The target is an anti-sigma factor from the Terrabacteria group, possibly a single domain of it, and the starting design is a helical minibinder of 94 residues.

Target sequence: MICREVVELMTDYLDGALSQEDRARFEDHIAGCNGCTAYLEQLRRTRSVIGRLAAEPVPAGLEAELLSAFRSWRSGPRP

Starting design: SRYARYFKKLEPKSPEEAFRKIGEEPAEEIKEEIREIISDPIAQKIIDREIDKYPPEKIIRIAEAIEQGKGEELIEHLAELQENYEILKKEMEQ

Co-folded model of the target and the binder:
């Protein structure tokens, strides 16, 4: 398995979506490739940051704003 | 409201459906901002897939957090991800 193939599989690896055979080949490559290891670890960190932003509380007015916009659209002008 | 024009296009049947569908525009805005940092199409796909995993309510949380200035850590990690990719790309081209 070469670096290009490994990069294309990184999301599937982190998602646990690789077959047992592909995971073993992927992990064997990572053990011997500092470049792919560094990229994989930075991708993992980047995904963690995205996940933390996704866990931020919804601003208090956002749901009310969306409900108000929906109700206004439902009863809005008939063009 | 900025959301009303999307409801006309999306024609949601309920407030819950409206909430789910309205998250699509913030997702594209986030991806466009990321493309200013991540220049390679393969790396862009990797991040696009990550963004696409989130349901609309979480996409809206991400977008609001970025507008509140809480996106600086994400920008730093994306810049590092792009830098690491450029180094790795040279290895793939050899």
């Amino acid at each position: 398995m070469i670096c290009r193939e490994v990069v294309e599989l990184m999301t599937d690896y982190l998602d646990g979506a690789l077959s047992q055979e592909d995971r073993a080949r992927f992990e064997d490559h990572i053990a011997g490739c500092n470049g792919c290891t560094a990229y994989l670890e930075q991708l993992r960190r980047t995904r963690s940051v995205i996940g933390r932003l996704a866990a931020e509380p919804v601003p208090a007015g956002l749901e009310a704003e969306l409900l108000s916009a929906f109700r206004s659209w439902r009863s809005g002008p008939r063009p | 409201s900025r959301y009303a024009r999307y409801f006309k296009k999306l024609e949601p049947k309920s407030p819950e459906e409206a909430f789910r569908k309205i998250g699509e525009e913030p997702a594209e805005e986030i991806k466009e901002e990321i493309r200013e940092i991540i220049s390679d199409p393969i790396a862009q796909k990797i991040i696009d897939r990550e963004i696409d995993k989130y349901p609309p309510e979480k996409i809206i949380r991400i977008a609001e957090a970025i507008e509140q200035g809480k996106g600086e850590e994400l920008i730093e990690h994306l810049a590092e991800l792009q830098e690491n990719y450029e180094i790795l790309k040279k290895e793939m081209e050899q």

All structures and outcomes here are predictions, with no measured affinity behind them.

The binder's fifth helix lays Leu74, His77, Leu81 and Leu88 along the target helix bearing Tyr39, Gln42, Thr46 and Val49. Its third helix faces the target's Asp12, Asp15 and Arg47, while the following loop and fourth helix cover the target's Ile50 to Leu62. Its first two helices meet the target's Leu66, Phe70 and Trp73.

## Variant 1

Lys53Gln, in the binder's third helix, scores below the starting design. Lysine forms a salt bridge with the target's Asp15, despite lying near the like-charged Arg47. Glutamine avoids that repulsion but offers Asp15 only a hydrogen bond, which suggests the charge pair is worth more.

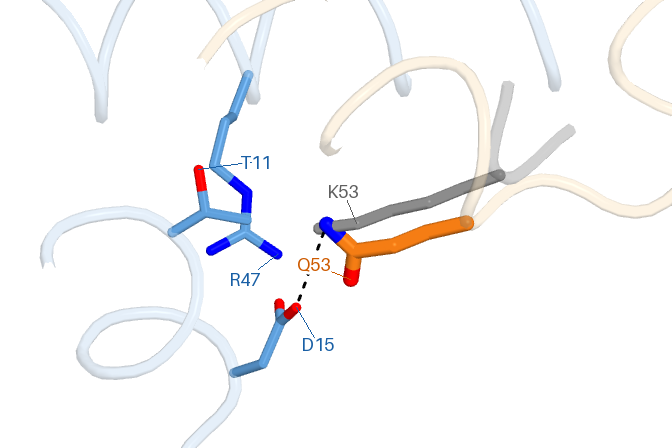
Lys53Gln beside the target's Thr11, Asp15 and Arg47, with the old side chain gray, the new one orange and target residues blue. The close-ups each come from a single predicted structure, whose polar contacts are dashed; the discussion ignores those that don't recur across predictions.

## Variant 2

With Lys53Pro, Leu81Lys and Glu91Asp, predicted binding is greatly reduced, and the binder cannot be placed reliably. Proline removes the charge that paired with the target's Asp15 and may distort the third helix. Lysine puts a charge where leucine nestled against the target's Tyr39, Gln42 and Leu43. Either could be responsible, while Glu91 had only grazed the target.

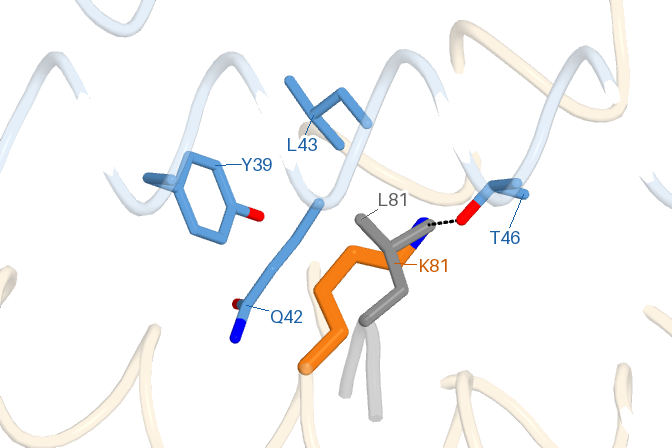
Leu81Lys with the target's Tyr39, Gln42, Leu43 and Thr46.

## Variant 3

Ile60Phe, His77Phe and Leu81Ile together are inferior to the start by the score. Phe60 keeps the contact with the target's Leu62. Phe77 gives up histidine's hydrogen bonds to the target's Gln42, and Ile81 trades the target's Tyr39 for Thr46. Both losses are plausible costs, though neither is tested alone.

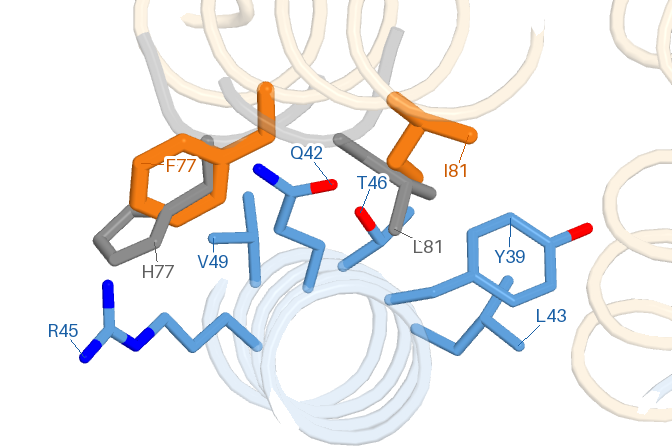
His77Phe and Leu81Ile among the target's Tyr39, Gln42, Leu43, Arg45, Thr46 and Val49.

## Variant 4

Asp40Glu, in a binder loop, scores above the start and becomes the current lead. Neither side chain holds a steady contact with the target, so any effect is probably indirect. Elsewhere, the binder's Glu50 is no longer close to the target's like-charged Asp15, and its Phe19 reaches the target's Glu63, although its Tyr54 loses a hydrogen bond to the backbone of the target's Gly51.

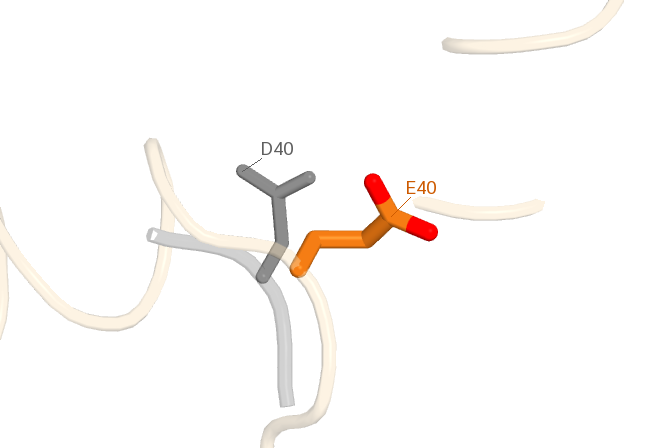
Asp40Glu, with no target residue near enough to draw.

## Variant 5

Phe19Val, Arg61Ile and Ile62Val lower predicted binding relative to the current lead. In the second helix, Phe19 lay against the target's Glu63, Leu66 and Leu67, whereas valine just brushes Leu67. In the fourth, Ile61 still touches the target but cannot make arginine's hydrogen bond to the backbone of its Pro57. Val62 retains the target's Leu53 and Ala54. Lost bulk and lost hydrogen bonding may both contribute.

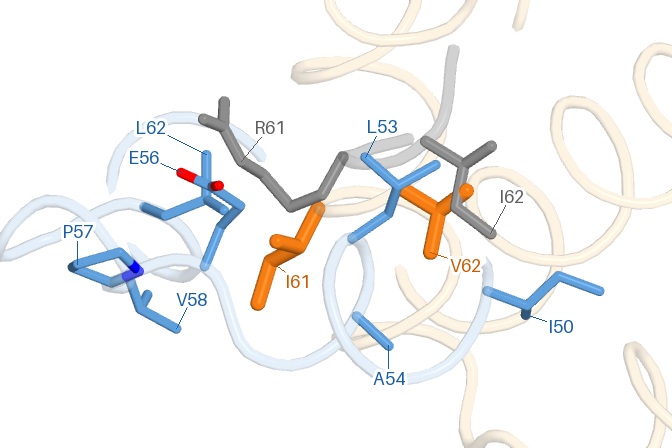
Arg61Ile and Ile62Val near the target's Leu53, Ala54, Glu56, Pro57 and Val58.

## Variant 6

Glu50Arg is computed to be strongly unfavorable and yields no trustworthy pose. From the third helix, glutamate formed a salt bridge with the target's Arg47. Reversing the charge likely turns that attraction into repulsion.

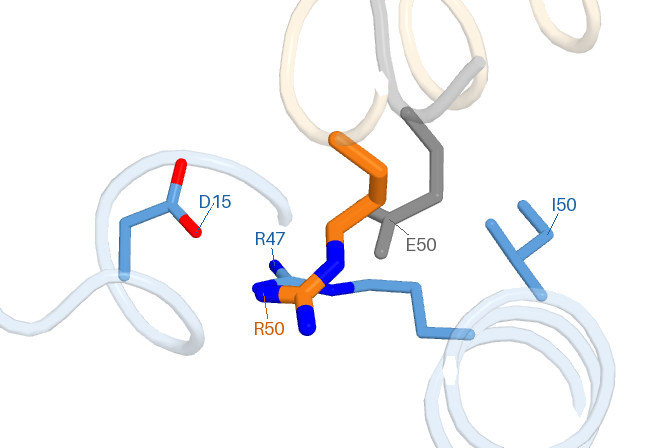
Glu50Arg with the target's Asp15, Arg47 and Ile50.

## Variant 7

Met92Leu, near the end of the fifth helix, scores below the current lead. Both side chains rest on the target's Cys3 and Arg4. The binder's Glu50 returns to the vicinity of the target's Asp15, but the contacts offer no clear explanation.

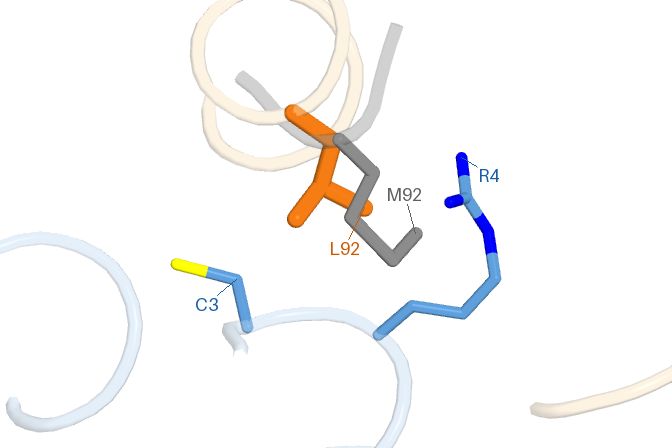
Met92Leu against the target's Cys3 and Arg4.

## Variant 8

By the score, Ala65Met is far inferior to the current lead. This fourth-helix alanine only skimmed the target's Leu53, while methionine presses against Leu53 and Glu56. Other contacts shift, with the binder's Ile51 leaving the target's Ile50 and its Arg61 leaving the target's Val58. The larger side chain may wedge the surfaces out of their preferred fit.

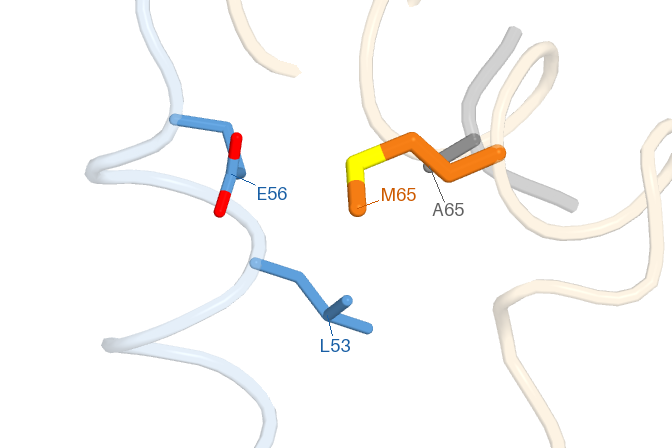
Ala65Met beside the target's Leu53 and Glu56.

## Variant 9

Predicted binding drops sharply with Tyr54Trp, and the binder's placement becomes uncertain. Tyrosine, in the loop after the third helix, sat on the target's Ile50 and Ala54. Tryptophan's larger ring may not fit there, though no dependable structure confirms this.

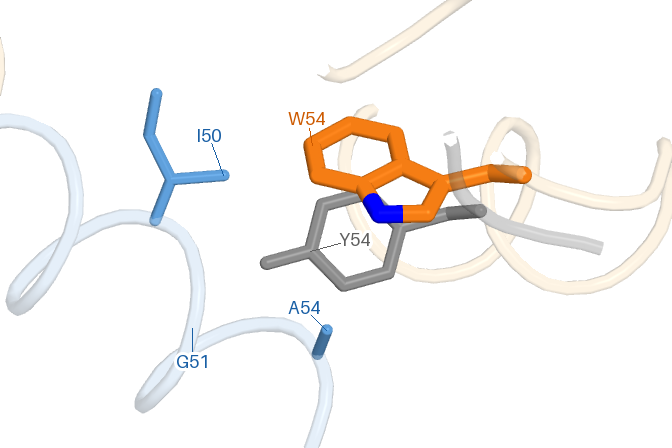
Tyr54Trp laid onto the earlier design's pose, with the target's Ile50, Gly51 and Ala54.

## Variant 10

Phe7Leu, Lys70Ser and Glu91Asp score far below the current lead. In the first helix, Leu7 touches the target's Leu66 and Ala69 but loses the rings of Phe70 and Trp73, which phenylalanine reached. Ser70, in the binder's fifth helix, forfeits the salt bridge to the target's Glu56. Position 91 loses only glancing contacts, so the other changes seem the likelier causes.

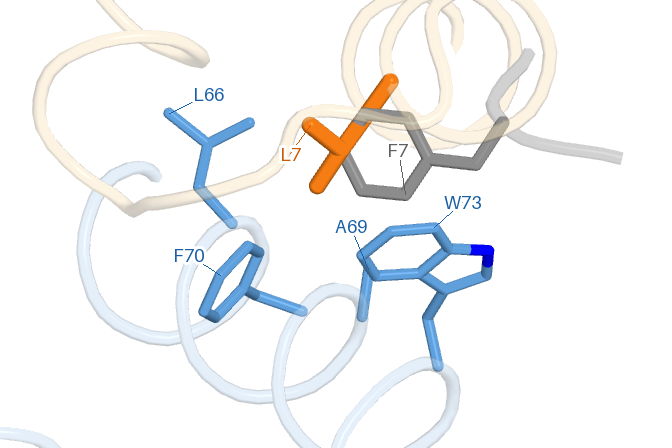
Phe7Leu with the target's Leu66, Ala69, Phe70 and Trp73.

## Variant 11

The combination of Asp48Ser, Lys89Arg and Lys90Arg is computed to be highly unfavorable. None of these positions, in the third and fifth helices, steadily touches the target before or after. The binder's Glu50 again approaches the target's Asp15, but such small shifts do not account for so large a drop.

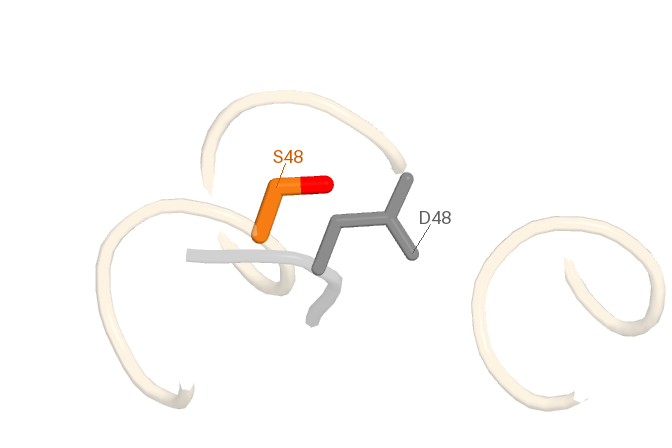
Asp48Ser, with no target residue close enough to show.

## Variant 12

Arg49Ala, Tyr54Arg and Leu88Arg greatly reduce predicted binding and leave the pose unresolved. Alanine removes a salt bridge to the target's Asp12. The new arginines replace the ring lying on the target's Ile50 and Ala54, and the leucine tucked among its Cys3, Val7, Gly35, Cys36 and Tyr39. Those largely nonpolar patches probably suit a charge poorly, but the effects cannot be separated.

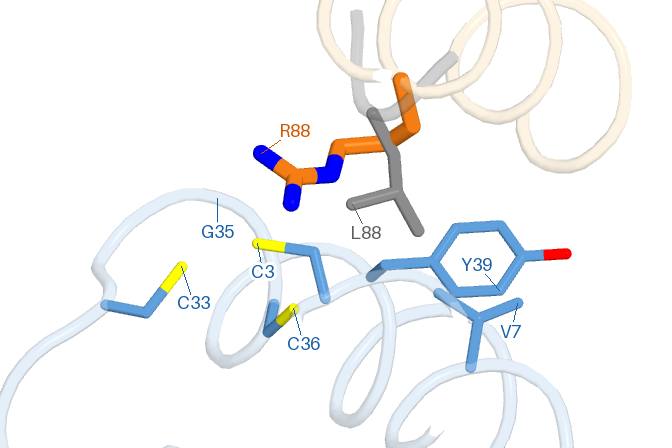
Leu88Arg among the target's Cys3, Val7, Cys33, Gly35, Cys36 and Tyr39.

## Variant 13

Pro12Gly, Pro26Phe and Ala43Asn are superior by the score, and this variant, which retains Glu40, becomes the current lead. In the third helix, Asn43 lies against the target's Tyr39 and hydrogen bonds to it, where alanine hardly reached. Gly12, in a loop, gives up proline's contacts with the target's Phe70 and Trp73, while the binder's Phe19 and Pro15 pick up those respective rings. Position 26, in the second helix, has no lasting target contact either way. The new hydrogen bond and the repacking could both help, but no change is isolated.

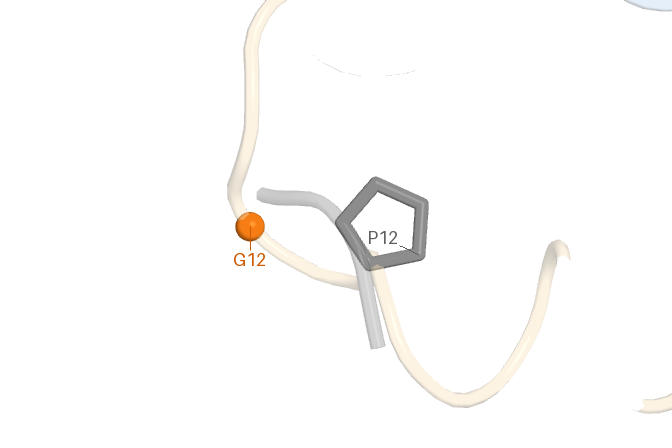
Pro12Gly, with the old binder laid onto the new pose and no target residue near enough to draw.

## Variant 14

Ala18Gly, Leu81Arg and Asn84Gln score far below the current lead. Glycine loses the contact with the target's Trp73 and may loosen the second helix. Arg81 hydrogen bonds to the target's Tyr39 but no longer rests on Gln42, and Gln84 moves from that tyrosine to Gln42. A charge in place of Leu81 is again a suspect, though not the only one.

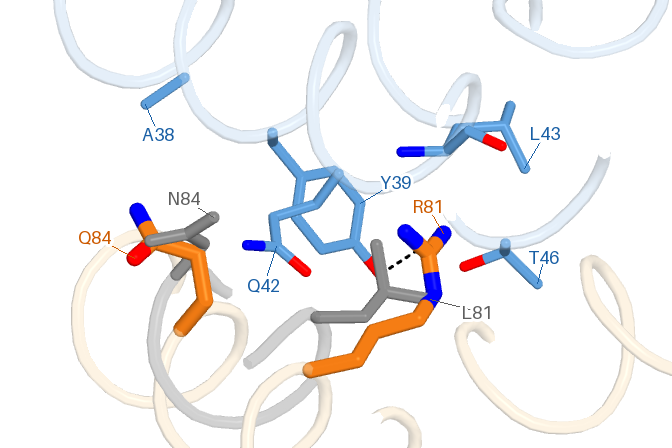
Leu81Arg and Asn84Gln with the target's Ala38, Tyr39, Gln42, Leu43 and Thr46.

## Variant 15

Predicted binding is essentially unchanged by Lys45His, His77Asn and Glu80Ser, and the current lead stands. Asn77 loses contact with the target's Arg45 and Val49, but preserves hydrogen bonding to Gln42 and adds a backbone hydrogen bond with Thr46. Ser80 still touches that glutamine, and position 45 of the binder loses only a faint contact with the target's Glu8. Set beside His77Phe, this hints that polarity matters more than a ring at position 77, though both came with other changes.

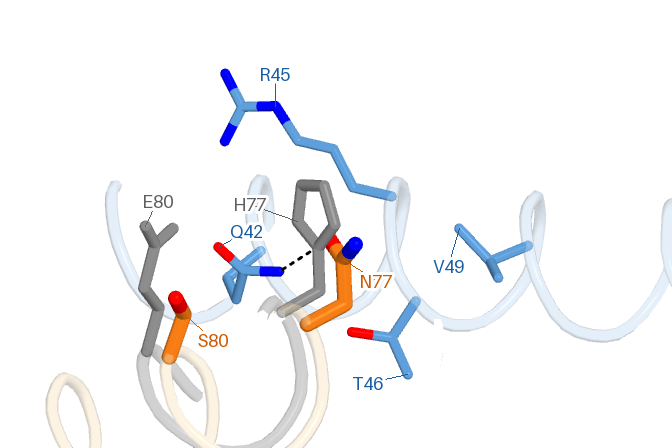
His77Asn and Glu80Ser near the target's Gln42, Arg45, Thr46 and Val49.

## Variant 16

Leu81Ala alone is computed to be very unfavorable. Leucine filled the space against the target's Tyr39, Gln42 and Leu43, whereas alanine scarcely reaches Tyr39 and Gln42. The binder's His77 also loses its packing against the target's Thr46. Together with the lysine, isoleucine and arginine variants, this points to a site that favors leucine's size, shape and nonpolar character.

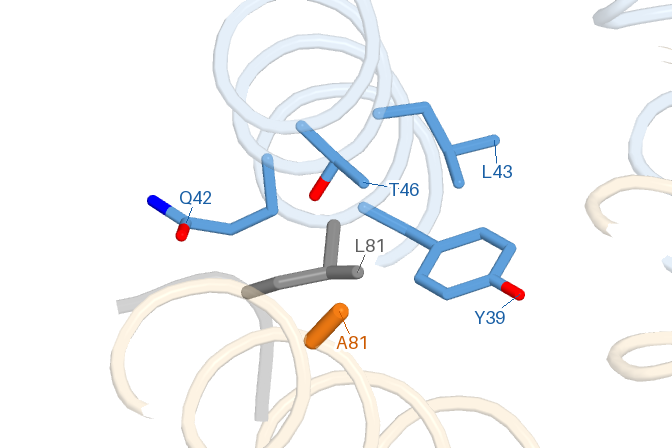
Leu81Ala with the target's Tyr39, Gln42, Leu43 and Thr46.

## What the target favors

The best design overall is variant 13, carrying Pro12Gly, Pro26Phe, Asp40Glu and Ala43Asn. It scores far above the start, and its interface is predicted with confidence.

Final design: SRYARYFKKLEGKSPEEAFRKIGEEFAEEIKEEIREIISEPINQKIIDREIDKYPPEKIIRIAEAIEQGKGEELIEHLAELQENYEILKKEMEQ

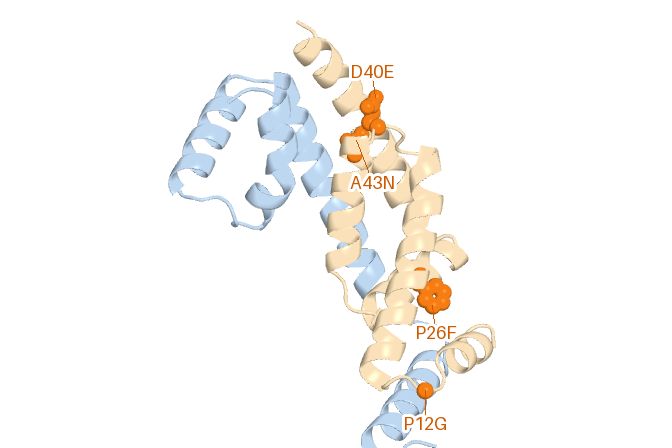
The final complex, with the target pale blue, the binder pale orange and side chains that differ from the start as orange spheres.

The predictions favor a nonpolar stripe along the target's Tyr39 to Leu53 helix, with leucine at binder position 81 best supported and Leu74 and Leu88 on either side. Around it, they favor tyrosine at 54, a small residue at 65, methionine over leucine at 92, and a negative Glu50 and positive Lys53 opposite the target's Arg47 and Asp15. Glutamate is preferred to aspartate at 40, apparently indirectly.

Evidence from combined changes is weaker. It favors hydrogen-bonding side chains at binder positions 43, 61 and 77, lysine at 70 facing the target's Glu56, and phenylalanines at 7 and 19 against the target's Leu66 to Trp73 stretch.

The predictions disfavor shrinking Leu81, enlarging Tyr54 or Ala65, and reversing or removing paired charges, and they probably disfavor charges in the nonpolar patches. Even positions away from the target cannot be assumed free to change.